Substitutions in a minibinder against a Deinococcus Knr4/Smi1-like protein

The binder covered a surface of a Knr4/Smi1-like domain-containing protein from Deinococcus, formed by one helix and its neighboring loops, where acidic side chains lay beside aromatic and aliphatic ones. The 86-residue minibinder met it mainly through its first two helices. All structures and effects on binding described here came from computation, not experiment.

Target sequence: MSGIARAWERIEAWYAAQNAADRLLPGATPEQITALEGFLGFALPAELNESLLRHDGSQEGGWPTGTLLGTAGIQSEADTWRDLLGRGMFAGNADHDASEGRDEIRRGWWAHGWIPLDADGAGNGAAIDTTPGPAGRAGQVIDMDHEVGPSGPQHPTLAAYLHAIADRLDAGELVMDAGELTEAPGT

Starting binder sequence: MSELERRHEEKKKEKLLELADETDDQKKVMDYDVFIGKLYKEALKEGIDPDELDEEAEKIKELVKEGFDGEELEEVLEELREERRR

Here is the predicted structure of the unmutated complex.
Amino acid sequence: MSGIARAWERIEAWYAAQNAADRLLPGATPEQITALEGFLGFALPAELNESLLRHDGSQEGGWPTGTLLGTAGIQSEADTWRDLLGRGMFAGNADHDASEGRDEIRRGWWAHGWIPLDADGAGNGAAIDTTPGPAGRAGQVIDMDHEVGPSGPQHPTLAAYLHAIADRLDAGELVMDAGELTEAPGT
Amino acid sequence: MSELERRHEEKKKEKLLELADETDDQKKVMDYDVFIGKLYKEALKEGIDPDELDEEAEKIKELVKEGFDGEELEEVLEELREERRR
Repeated sequence: MSGIARAWERIEAWYAAQNAADRLLPGATPEQITALEGFLGFALPAELNESLLRHDGSQEGGWPTGTLLGTAGIQSEADTWRDLLGRGMFAGNADHDASEGRDEIRRGWWAHGWIPLDADGAGNGAAIDTTPGPAGRAGQVIDMDHEVGPSGPQHPTLAAYLHAIADRLDAGELVMDAGELTEAPGT
Repeated sequence: MSELERRHEEKKKEKLLELADETDDQKKVMDYDVFIGKLYKEALKEGIDPDELDEEAEKIKELVKEGFDGEELEEVLEELREERRR
């Protein structure tokens, strides 16, 4: 059983126990994967492909970080970042060092090889970095804050990201209320 | 993606890029992206044609350019929601 499948089993069990399994969307079709890859210009990392085939994201507000993006959401978010990048919007931040001298993440504010992963609805989210710096790992998960810029990497793999989500759920940090996850009181 | 959803995404992107052409202030462009995203997402849920939202998108753009913060912009979104109900 893959690390992705193990992480999803943990997450699904929590959602099922909350009577909230429908907050996790059905898996993407192969056609949806192919269309996303066509937009991105490269094949998805194997872990992301497996994850999307199991769940094409979450309902809005149905994920600990807000929303886990599916194929359509990934494309929409990446399209916006890439257009702004191509217009030179981030040229003043070309030297931004997301990994603080560790050379794990290429300098800059956005990169063509970053794949949006989740979104909080306030301009922030995690992304999968497929074009890391010399000390980084392809497939590492980074954070993007629209005011402060990218930072991390926060996780070495998508499986590690999903296990961290499961750890938060299992620790009781969140409650499901009317279809939305919110911080548990007193955490 | 439905045809209405596709038209909402196209219109939202068009509005964002119009502001990106008017200013090089990165924070303002990113703030606008957040708030017009909410506008178009809510309108899509209500089945509203995206071409009917030009005045609201311009209102938000003007306020972002004036330097309104996130709390002030949320209040404006709430006012726009209430206006649509009537």

Each candidate carried one substitution and was compared with the current lead, initially the starting design.

L17F, in the binder's first helix, had a predicted consequence for complex formation: a large loss. Leucine had rested against target R87. Phenylalanine touched both R87 and D83, but binder K13 lost its salt bridge to D83, and binder L16 left target L84. The ring probably disturbed its neighbors' fit.

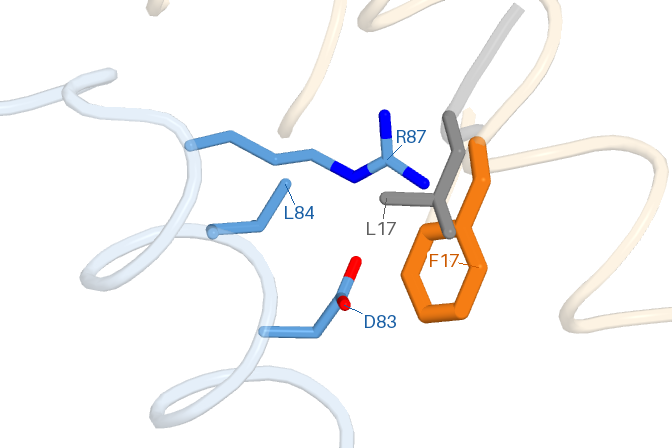
Binder L17F near target D83, L84 and R87, with the old side chain gray, the new one orange and target residues blue. Here and below, any dashes link polar atoms that lie close in one sampled model; the text counts only contacts that most of the models share.

When G70E was introduced into the fourth helix, predicted binding was essentially unchanged. Glycine had made no stable contact. Glutamate came near target E147, a pairing of like charges that was apparently too peripheral to matter.

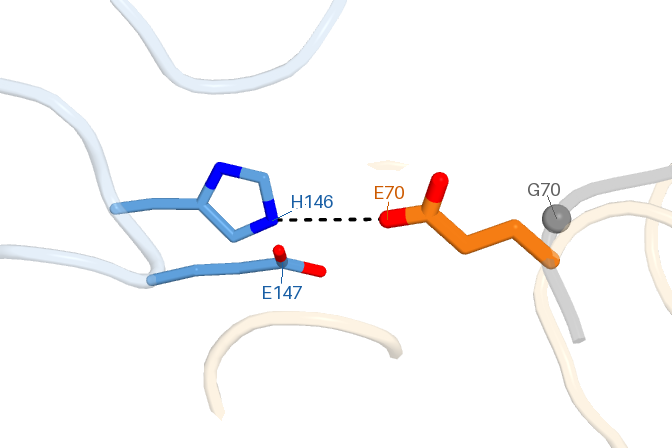
Binder G70E near target H146 and E147.

The computed effect of Q26E, in the second helix, was strongly detrimental. Glutamine had lain against target M89, F90 and W109 and hydrogen-bonded to N93. Glutamate kept M89 and the hydrogen bond but lost the aromatic contacts, and several binder contacts elsewhere lapsed. A charge was probably costly beside this nonpolar patch.

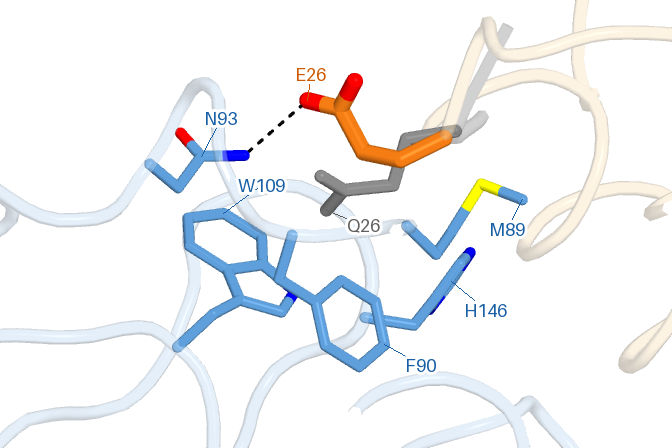
Binder Q26E near target M89, F90, N93 and W109.

Giving the binder K13N resulted in a large predicted loss of binding. The lysine, in the first helix, had formed salt bridges with target D79 and D83. Asparagine, shorter and neutral, only grazed D79 and T80, apparently unable to engage the acidic helix face.

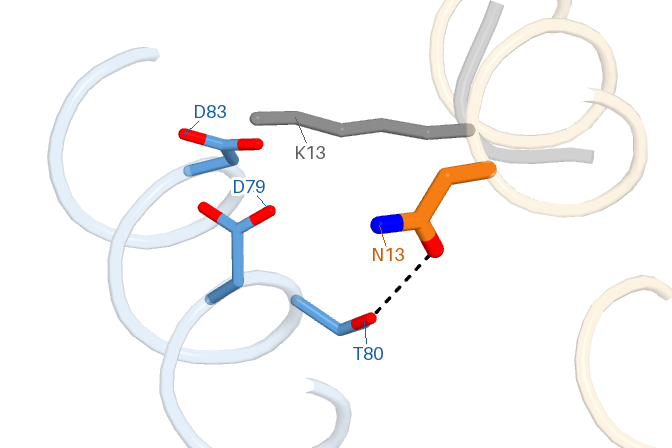
Binder K13N near target D79, T80 and D83.

For K27L, the predicted binding outlook was strongly negative. This second-helix lysine had formed a salt bridge with target E147, which leucine cannot do. The candidate could not be placed reliably on the target, so its contacts were unknown and the lost charge pair remained only a possible cause.

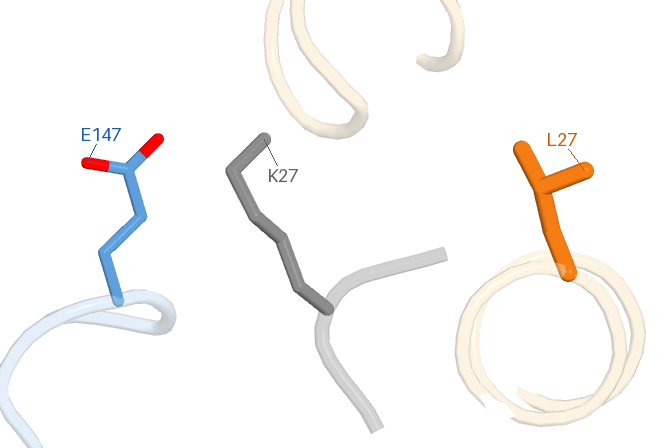
Binder K27L, overlaid on the earlier design's pose, near target E147.

With D33F in the binder, binding was expected to improve. Aspartate, in the second helix, had only brushed target T80. Phenylalanine settled against W81, A122 and G123, and binder D31 no longer lay near the like-charged target E147. Replacing an acid with a hydrophobic group plausibly suited this nonpolar spot beside an acidic helix. D33F was carried forward as the current lead.

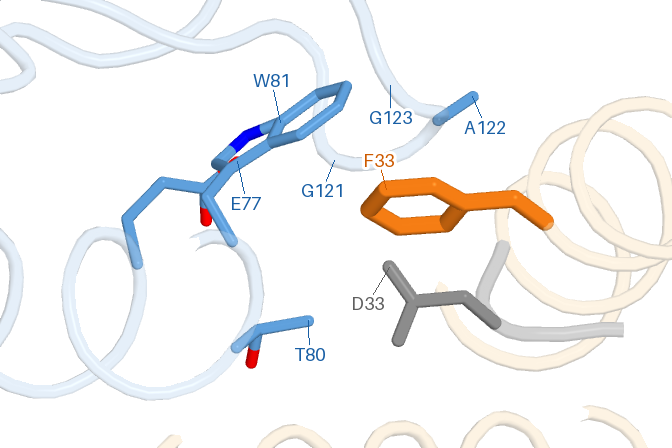
Binder D33F near target T80, W81, A122 and G123.

Q26E, made on this lead, had a predicted consequence for the complex: a large loss. Glutamate retained target M89, F90 and the hydrogen bond to N93, giving up only W109. So small a change in contacts hardly explained the result, which again suggested a penalty for the charge itself.

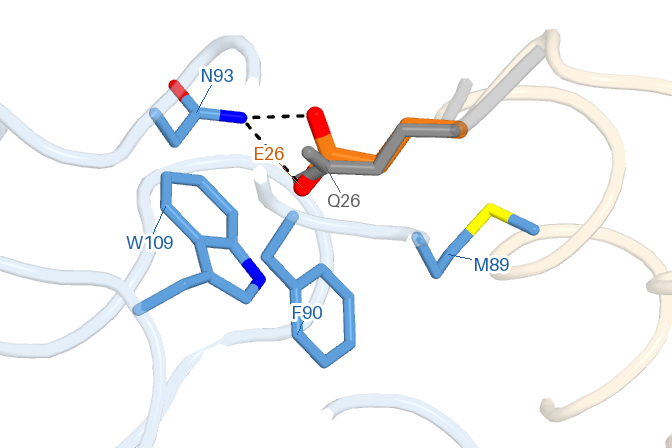
Binder Q26E, in the D33F background, near target M89, F90, N93 and W109.

When Q26V was introduced, predicted binding was weakened. Valine preserved glutamine's contacts with target M89, F90 and W109, and binder M30 also reached W109, but the hydrogen bond to N93 disappeared. The site seemed to prefer a side chain that was both uncharged and able to hydrogen-bond.

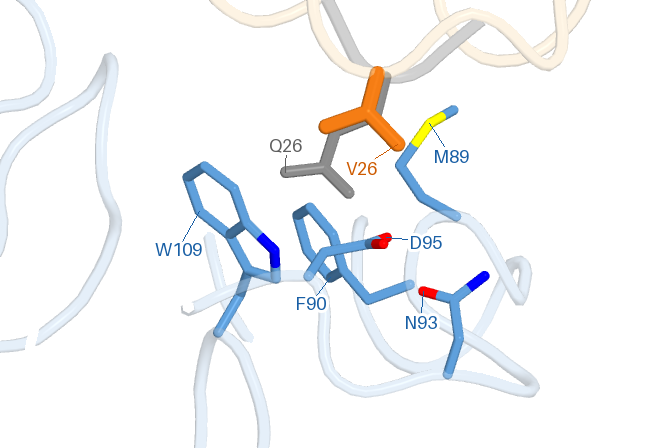
Binder Q26V near target M89, F90, N93 and W109.

The modelled effect of E5M, early in the first helix, was neutral. Glutamate had sat near the like-charged target E60, and methionine lay against that residue instead. Removing the apparent repulsion brought no evident benefit, perhaps because water screened it at this edge of the interface.

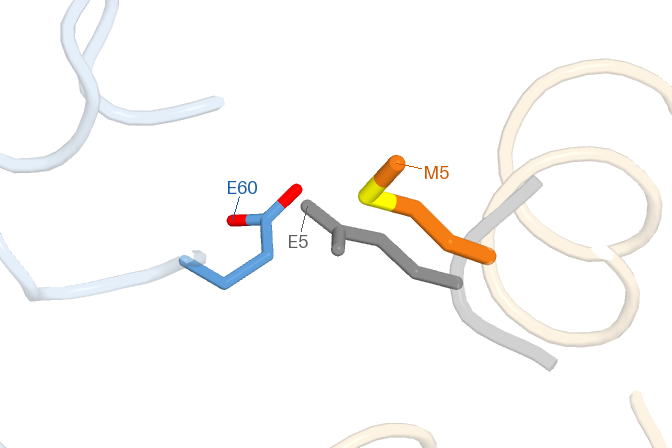
Binder E5M near target E60.

Giving the binder E5V resulted in no appreciable change in predicted binding. Valine also touched target E60, while binder E9 now approached that acid. Position 5 thus seemed to tolerate quite different side chains, and the lead kept its glutamate.

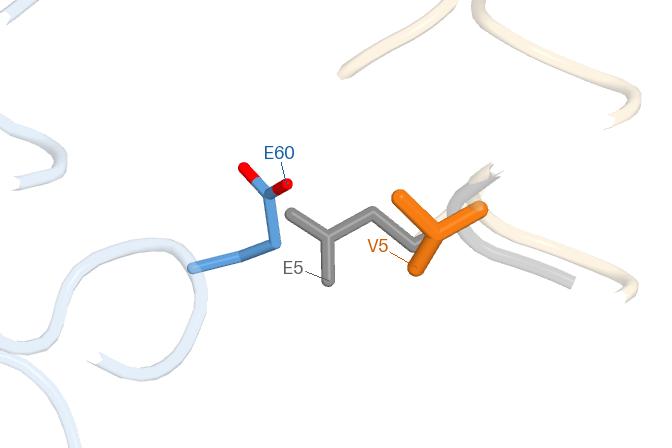
Binder E5V near target E60.

For D21N, the predicted binding outlook was neutral. This first-helix aspartate had formed a salt bridge with target R87, and asparagine made a hydrogen bond to the same arginine. A polar partner appeared sufficient, with or without a charge.

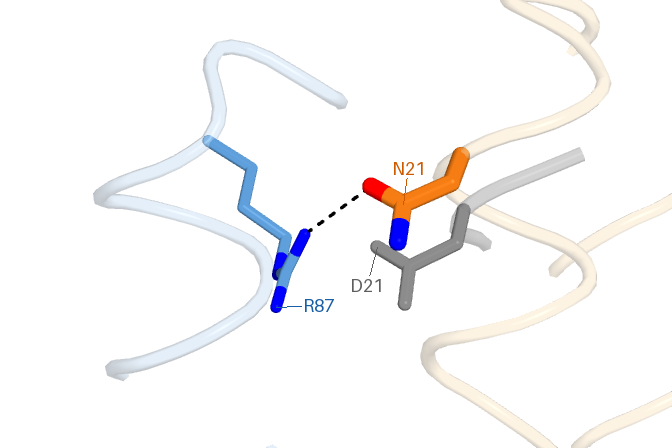
Binder D21N near target R87.

With K13Q in the binder, binding was expected to stay about the same. Lysine's salt bridges to target D79 and D83 gave way to hydrogen bonds with D79 and T80, and binder Q26 lost touch with target W109. Glutamine is longer than asparagine, so reach may have mattered more than charge, although K13N had been tested on an earlier lead.

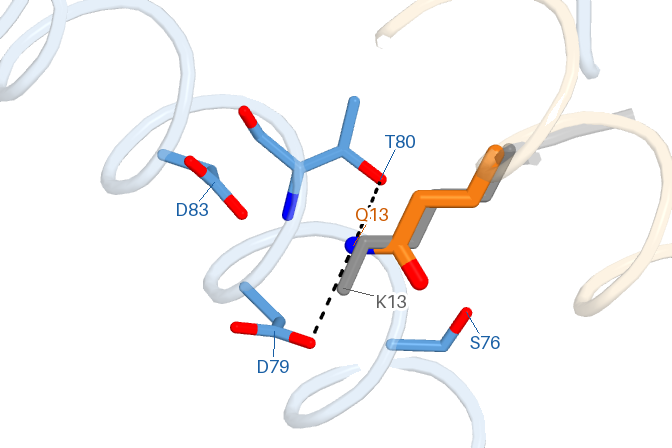
Binder K13Q near target D79, T80 and D83.

M30A, in the second helix, had a predicted consequence for complex formation: a large loss. Methionine had nestled among target W81, F90 and H146, whereas alanine scarcely reached H146. Binder D31 also returned to the vicinity of target E147. The truncation probably left a gap among the aromatic rings.

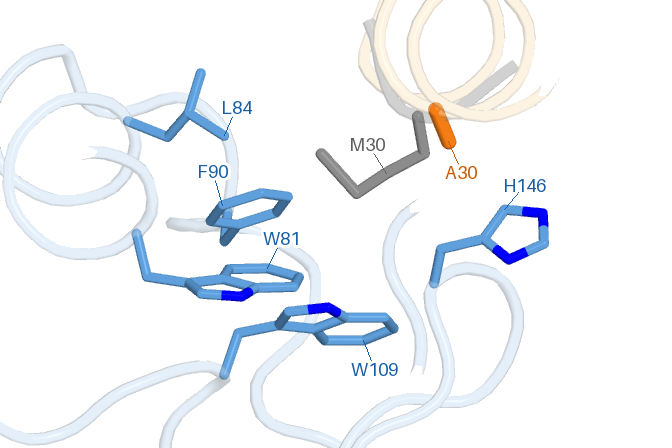
Binder M30A near target W81, F90 and H146.

When F33L was introduced, predicted binding was essentially unchanged. Leucine gave up phenylalanine's close fit with target W81, A122 and G123 and made only light contact with T80, L84 and G123. The contacts did not explain this tolerance, but the earlier gain may have owed more to replacing aspartate with a nonpolar residue than to the ring itself. The lead kept F33.

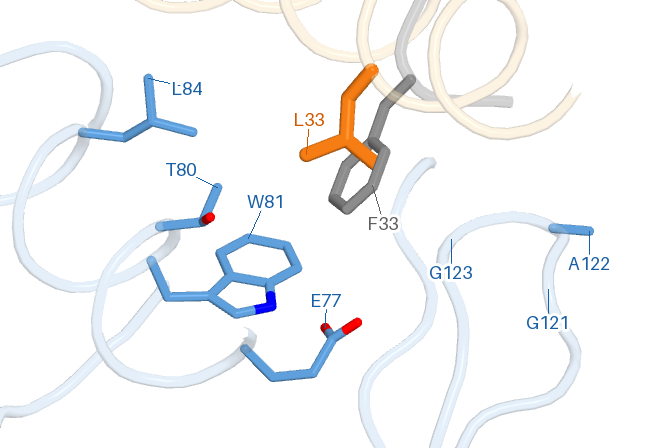
Binder F33L near target T80, W81, L84, A122 and G123.

The computed effect of K45R, in the second helix, was favorable. In the current lead, lysine had formed a salt bridge with target E180, while arginine paired with both E60 and E180. Its broad guanidinium group was probably better able to span these acids. K45R joined D33F in the current lead.

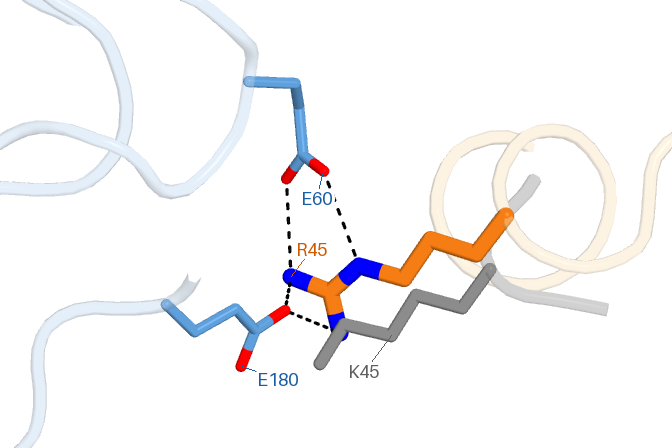
Binder K45R near target E60 and E180.

Giving the binder A20L resulted in a large predicted loss of binding. Alanine, in the first helix, had just skimmed target L84, R87 and M89, and leucine pressed against them. Some contacts formed elsewhere, but binder K12 lost its hydrogen bond to the target G121 backbone, K13 left target T80, and L17 left target D83. The extra bulk may have shifted the helix.

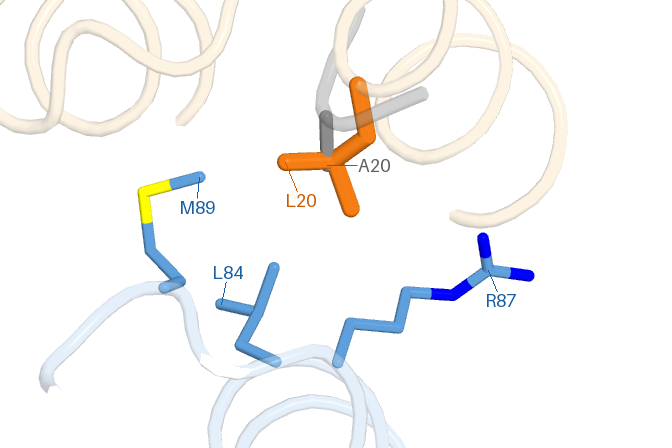
Binder A20L near target L84, R87 and M89.

For L17Y, the predicted binding outlook was negative. Tyrosine retained leucine's contacts with target D83, L84 and R87. Binder E9 and K13 gained hydrogen bonds to target S76, but K12 lost its bond to target G121, and K13 its close contact with target D79. As with phenylalanine, an aromatic ring seemed to unsettle the first helix.

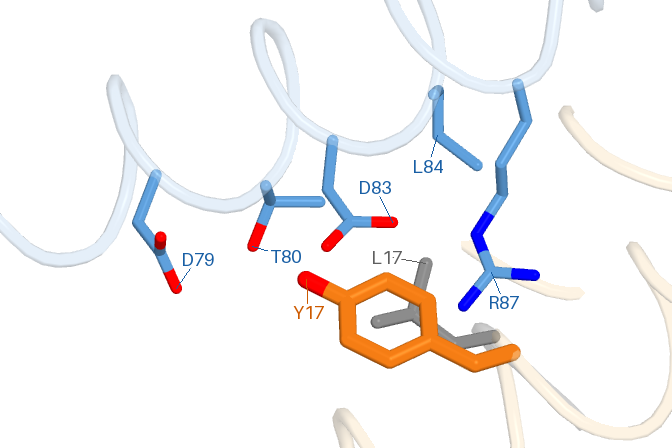
Binder L17Y near target D83, L84 and R87.

The best design overall was D33F/K45R. Its predicted binding was far better than that of the starting design, and its interface was modelled with confidence.

Final binder sequence: MSELERRHEEKKKEKLLELADETDDQKKVMDYFVFIGKLYKEALREGIDPDELDEEAEKIKELVKEGFDGEELEEVLEELREERRR

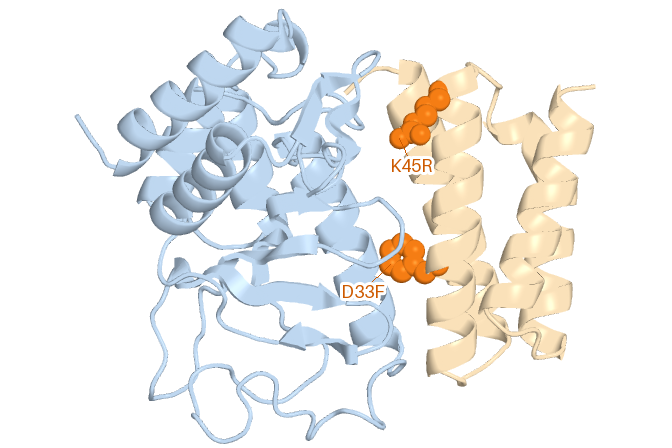
The final complex, with the target pale blue, the binder pale orange and the side chains changed by D33F/K45R as orange spheres.

The predictions favored a nonpolar center with polar partners around it. At the center, the binder's second helix did best with a long hydrophobic side chain, methionine, at position 30 among target W81, F90 and H146, and with phenylalanine or leucine at 33. Position 26 called for glutamine, which could lie against target M89 and F90 while hydrogen-bonding to N93. Around these, the predictions favored arginine at binder position 45 for target E60 and E180, a far-reaching lysine or glutamine at 13 for target D79, and, less certainly, lysine at 27. Either aspartate or asparagine at 21 suited target R87, and the substitutions tried at 5 and 70 made little difference.

The predictions argued against acids at binder positions 26 and 33, valine at 26, and shortening 13 to asparagine or 30 to alanine. They also disfavored added bulk where the first helix crossed target L84 and R87: leucine at 17 and alanine at 20 fared better than the larger residues tried, even when those touched more of the target.